Binding a mixed acidic and hydrophobic surface with a helical minibinder

A surface that sets carboxylates beside exposed hydrophobic side chains poses a chemical problem: a binder must cover the nonpolar groups without leaving charges stripped of water and unpaired. The target here, a bacterial polymerase beta nucleotidyltransferase domain-containing protein, presented such a surface to a 69-residue minibinder. All structures and outcomes below were predicted by computation, and none was tested experimentally.

Target sequence: MTNEKLIEQNIKVQDLPPEKRVKEEIRKVCARLDADLRGYKIVLFGSRGVGDAGERSDFDVGVLGESPLPLKTFYKMEDLFEEIETLYRIDWVDLNLTSTEFRREAMKKMEVLYG

Starting binder: VSPEEREREKRRERWRRRARKHREYIETLAEQLREMIARGDDPAEIAKEREALDAAIELFLYAEEEYKQ

Here is the predicted structure of the unmutated complex.
Amino acid sequence: MTNEKLIEQNIKVQDLPPEKRVKEEIRKVCARLDADLRGYKIVLFGSRGVGDAGERSDFDVGVLGESPLPLKTFYKMEDLFEEIETLYRIDWVDLNLTSTEFRREAMKKMEVLYG
Amino acid sequence: VSPEEREREKRRERWRRRARKHREYIETLAEQLREMIARGDDPAEIAKEREALDAAIELFLYAEEEYKQ
């Protein structure tokens, strides 16, 4: 039995370390909206994206694509992220709408969560 | 306070917060655009910043309209 199969059988999302639990909840939101997210990547950036985050750091979550995410999809995802039961703040950003400088800094080191 | 009134107030506060957040993005982008123009930055980069500003304005206006309902 592989480690992945053992983990899937024996660990539920609520039993994961807090950071991994929040990431999995974010991925679940993305999967619910898969059709709307075609052509986009959902990324974790900031201190958590570079692996330097303290345990209580916020989650900076962004969307990247060739164009801004349609605004109804953007706000729908914000609603769903706000429903995640966690003490961490999820800061949801359309990186296609940020300044070039901000976007370059975010893109230096980031983790792709979906897409 | 009825459950319906409580839900309306939660919705109103959510949209108020969103409008405030996007206003802050607008203010940041507008200042950066002014600085880029003053420096004589690459016209293509200035145009990209203007597009970001315009899109942030659309998000703000949507949230403002939702808050006023």

Target residues are always labelled as such, and all others belong to the binder. Its first helix offered R14, R17, R18 and K21 to an acidic patch of target E78, D79, E82 and D91. Both helices met target Y75, and the second also covered target L71 and L97. Each mutant was compared with the running best, initially the starting design.

The first mutation, L59->I, changed a second-helix leucine that lay against target L71, Y75 and L97 and made a backbone hydrogen bond with that tyrosine. Predicted affinity was lower. No reliable pose emerged, and since hydrophobicity was preserved, side-chain shape probably mattered.

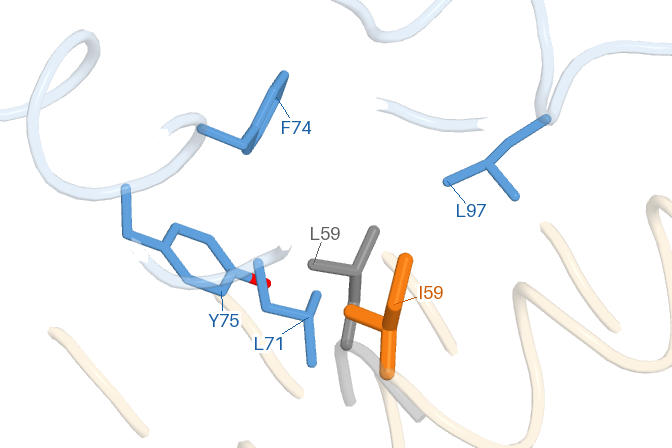
L59->I near target L71, Y75 and L97, with the old side chain gray, the new one orange and target residues blue. These views use one predicted model apiece and draw its polar contacts as dashes; the text follows the consensus of the predictions, so the two can differ.

In the first helix, H22->K replaced a histidine that both contacted and hydrogen-bonded to target Y75. The mutant underperformed in silico. Its placement was uncertain, perhaps because flexible lysine could not reproduce the flat ring and its directed hydrogen bond.

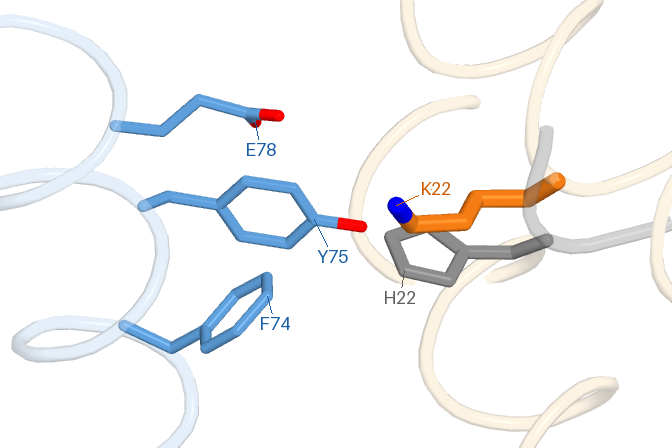
H22->K beside target F74, Y75 and E78.

K21->L and E49->Y came together. The lysine had formed salt bridges with target E78 and D91 and a hydrogen bond to the target W92 backbone, while the glutamate rested on target S99. Computed binding fell sharply. No dependable complex was obtained. Lost charge pairing was a plausible cause, but neither mutation was isolated.

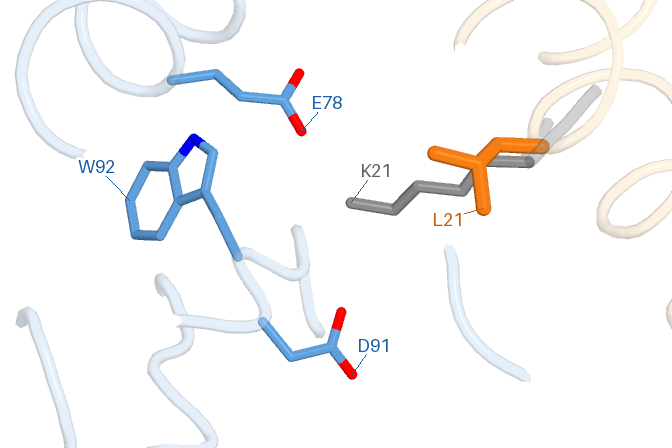
K21->L overlaid on the earlier pose, with target E78, D91 and W92.

L29->T altered a first-helix leucine that only grazed target L97, T98 and S99. It was predicted to be strongly deleterious. The pose became unclear, a larger effect than those light contacts explained. Leucine may have supported the binder's own helical packing.

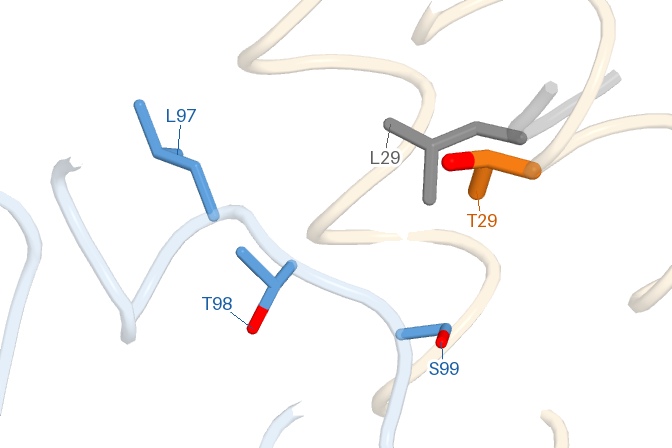
L29->T near target L97, T98 and S99.

L59->E put a carboxylate where leucine had met target L71, Y75 and L97. Predicted affinity was much lower. No trustworthy arrangement resulted, probably because burying a charge among these side chains was costly.

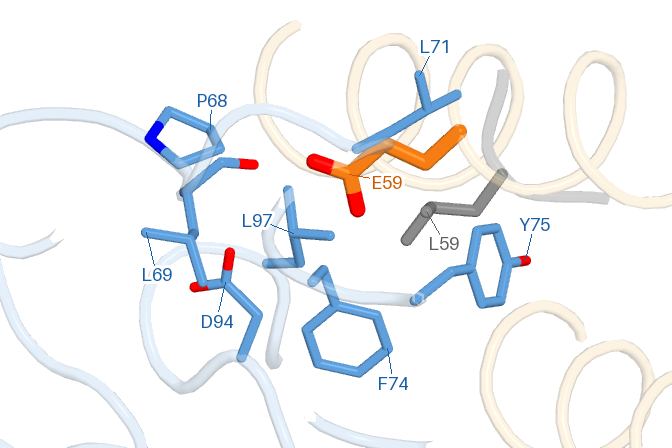
L59->E superimposed on the earlier pose, among target L71, F74, Y75 and L97.

A52->E changed a second-helix alanine whose methyl group touched target L97. Computed binding went down steeply. The binder lacked a convincing position, suggesting that this spot could not accommodate the added size or charge.

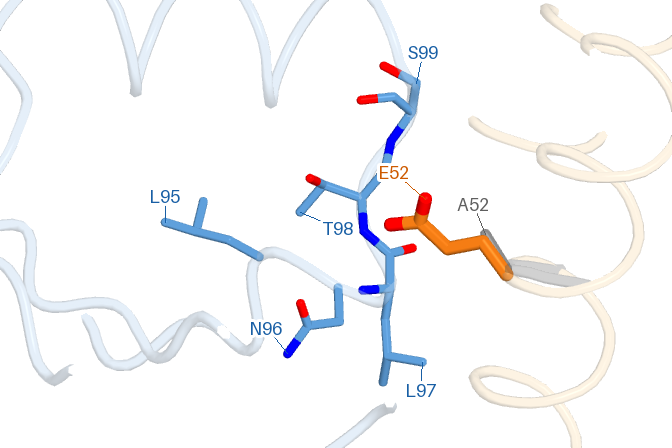
A52->E placed on the earlier pose, near target N96, L97 and S99.

The next mutant combined L59->I, at the contact with target L71, Y75 and L97, with A63->M, at an alanine that brushed target Y75. It underperformed badly in silico. Its contacts could not be assigned. Since L59->I alone had cost less, methionine apparently added a penalty in this background, possibly through crowding.

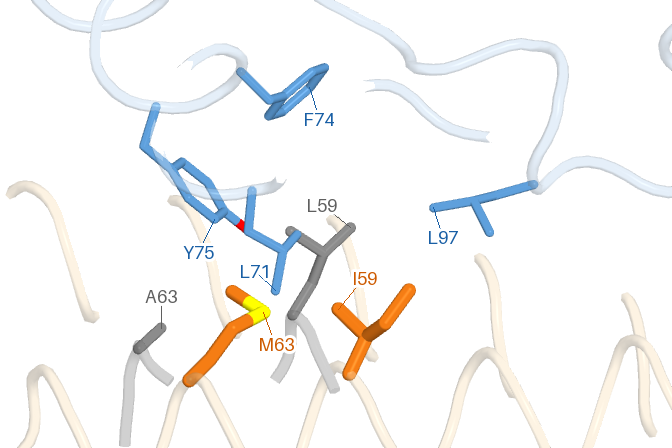
L59->I and A63->M with target L71, F74, Y75 and L97.

A52->D placed the shorter acidic side chain at the alanine touching target L97. Predicted affinity dropped greatly. The pose was again unresolved, so shortening the acid offered no rescue, consistent with a preference for a small nonpolar group.

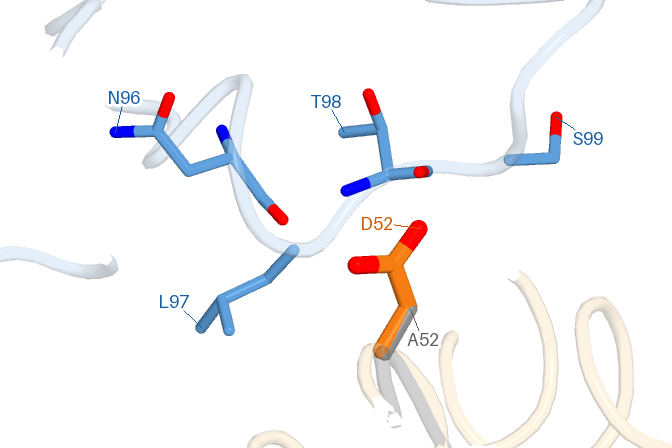
A52->D overlaid on the earlier pose, beside target N96, L97 and S99.

W15->N removed a first-helix indole that lay against target Y75. The mutation was predicted to be deleterious. Asparagine held no persistent contact, and the binder shifted. Y25 and Q32 gained packing against target L97 and S99, respectively, and E45 paired with target R104. However, R14 lost its salt bridge to target D79, and R18 lost its bridge to target E82 and its packing on target E78. The indole probably anchored this end.

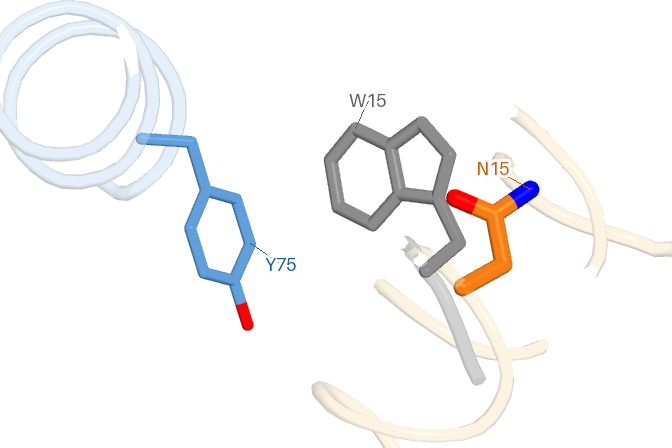
W15->N beside target Y75.

Y62->E replaced a second-helix ring that covered target L71 and Y75. Computed binding went down. Glutamate retained only the leucine contact. Q32 gained packing on target S99, but R18 lost interactions with target E78 and E82, and A52 left target L97. The ring seemed to steady the wider interface.

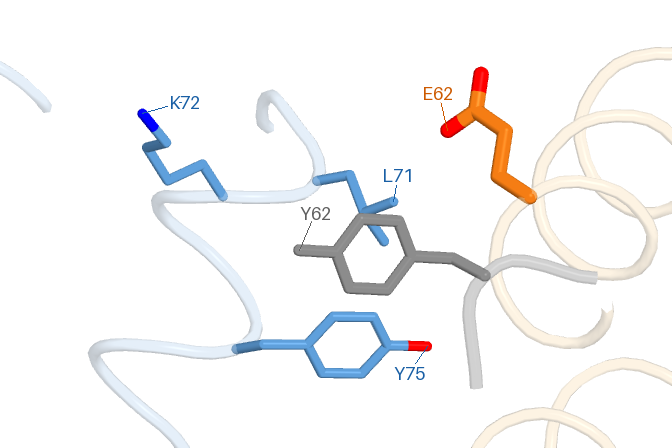
Y62->E with target L71, K72 and Y75.

Q32->E exchanged a first-helix amide, hydrogen-bonded to target S99, for a similarly sized carboxylate. Predicted affinity was much higher, and this mutant became the running best. Glutamate packed against target S99, while L59 lost contact with target L97. These changes did not readily explain the gain, although a carboxylate may have suited the nearby hydroxyl and backbone donors.

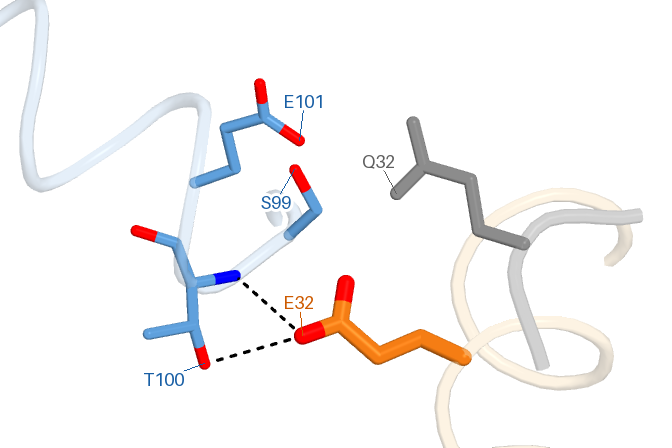
Q32->E near target S99, T100 and E101.

With E32 carried forward, R18->A truncated an arginine that leaned on target Y75 and E78 and formed salt bridges with target E78, D79 and E82. Computed binding fell a long way. No credible pose remained, presumably because alanine supplied neither the reach nor the charge.

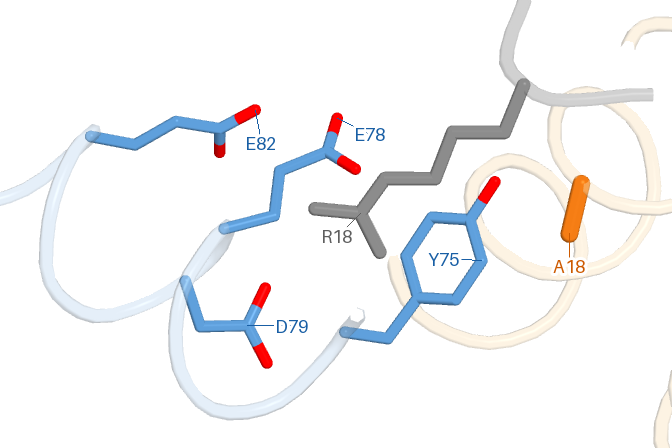
R18->A facing target Y75, E78, D79 and E82.

L61->E and Y67->A changed two second-helix residues that had no lasting contact with the target. The pair outperformed the running best in silico, and both were kept. Neither new residue engaged the target steadily, but H22 gained contact with target F74. The benefit was probably indirect and could not be assigned to either mutation.

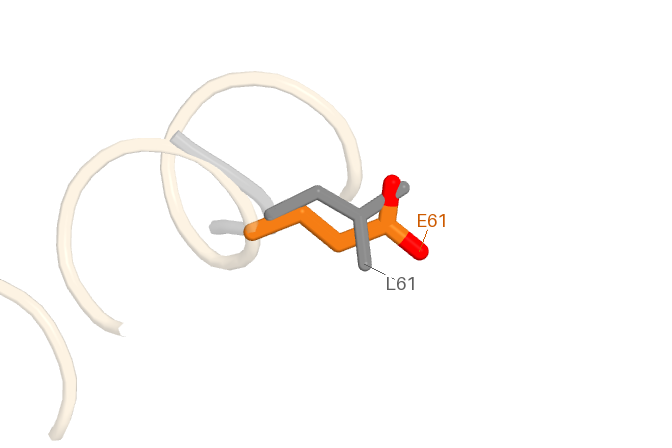
L61->E, with no target residue near enough to be drawn.

W15->L substituted a smaller hydrophobic group for the indole on target Y75. It was predicted to be severely deleterious. The binder could not be placed reliably. Together with the asparagine result, this suggested a need for the broad aromatic face, beyond hydrophobicity alone.

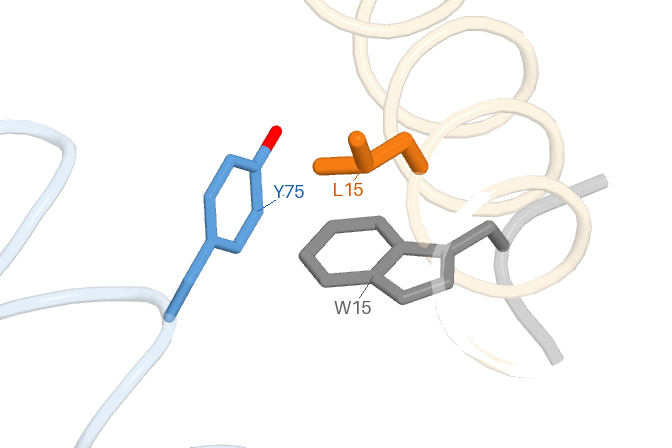
W15->L next to target Y75.

W15->L was then paired with R18->Y, changing two neighbours of target Y75, one of which also bridged to the acidic patch. Predicted affinity was far lower. The geometry was uncertain, and the added ring evidently failed to compensate. Because W15->L was already very costly, the effect of R18->Y remained unclear.

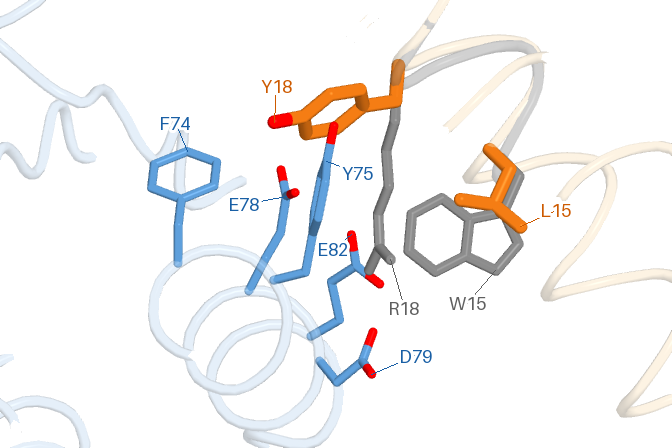
W15->L and R18->Y set onto the earlier pose, with target Y75, E78, D79 and E82.

K48->A shortened a second-helix lysine in marginal contact with target E66. This mutant underperformed by a wide margin in silico. It had no well-defined pose. So faint a contact hardly explained the loss, though longer-range electrostatic attraction may have contributed.

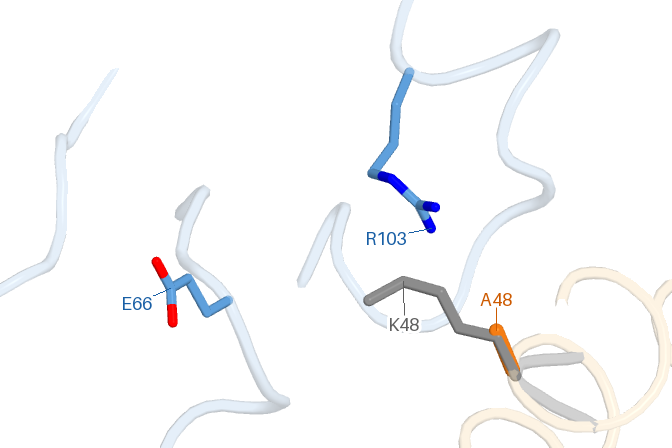
K48->A superimposed on the earlier pose, near target E66 and R103.

A55->L enlarged a second-helix alanine that now sat against target P68. Computed binding declined sharply. Leucine kept that contact and added target L97, so the contacts alone did not account for the result. Its bulk may have hindered close seating of the helix.

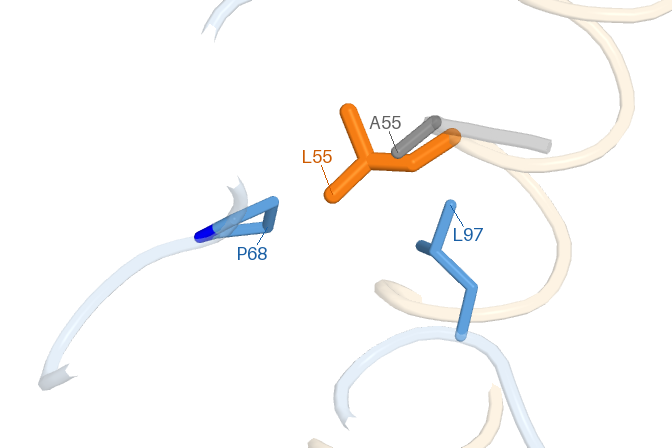
A55->L with target P68 and L97.

R18->D reversed the charge of the residue that met target Y75, E78, D79 and E82. The reversal was predicted to be highly deleterious. No secure placement was found. Like alanine, aspartate lacked the reach and positive charge, and it probably added repulsion.

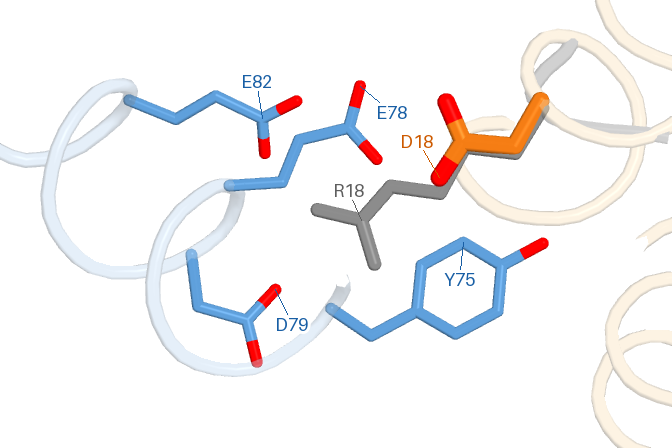
R18->D laid over the earlier pose, facing target Y75, E78, D79 and E82.

E49->K reversed a second-helix charge that only skimmed target S99 and T100. Computed binding went up, and the mutation was kept. Lysine hydrogen-bonded to target T100, although it approached the like charge of target R103 and H22 lost contact with target F74. The new bond may have outweighed those costs.

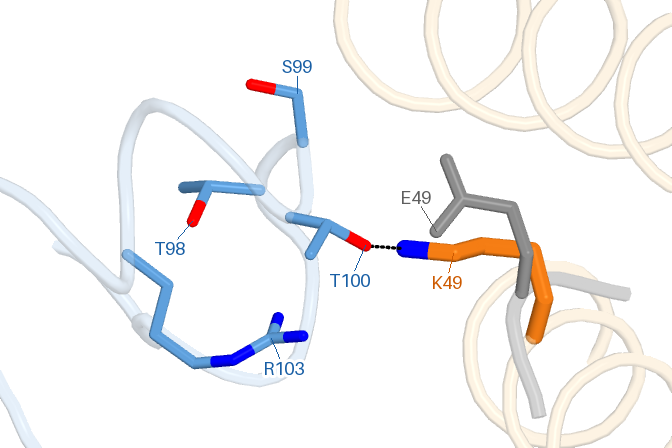
E49->K near target T98, S99, T100 and R103.

This last mutant was the overall best. It carried Q32->E, E49->K, L61->E and Y67->A, with a confidently modelled interface and much higher predicted affinity than the start.

Final binder: VSPEEREREKRRERWRRRARKHREYIETLAEELREMIARGDDPAEIAKKREALDAAIELFEYAEEEAKQ

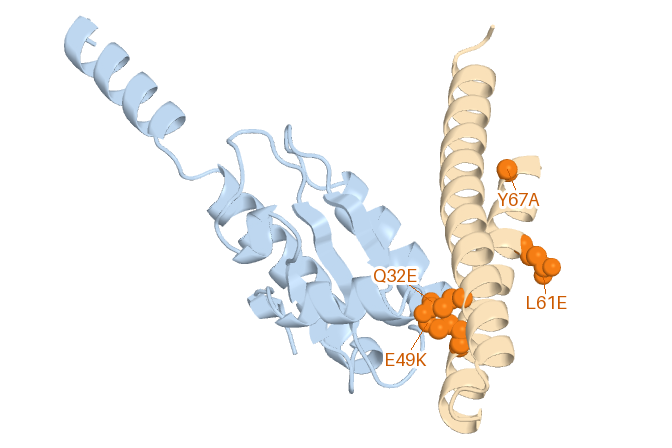
The final complex, with the target pale blue, the binder pale orange and side chains that differ from the start as orange spheres.

The predictions favored a binder that surrounded target Y75 with well-matched shapes: tryptophan at 15, a hydrogen-bonding histidine at 22, leucine at 59 and tyrosine at 62, the last two also covering target L71. Against the acidic patch they favored long cationic side chains, most clearly arginine at 18 and probably lysine at 21. Near target L97 and P68, they preferred leucine at 29 and small alanines at 52 and 55. At the polar edge they favored glutamate at 32 and lysine at 49, both hydrogen-bonded to target T100 in the final model, and lysine at 48, bonded to the target E66 backbone. They argued against removing the rings around target Y75, placing acids at 18, 52 or 59, introducing beta-branching at 29 or 59, and adding bulk at 55.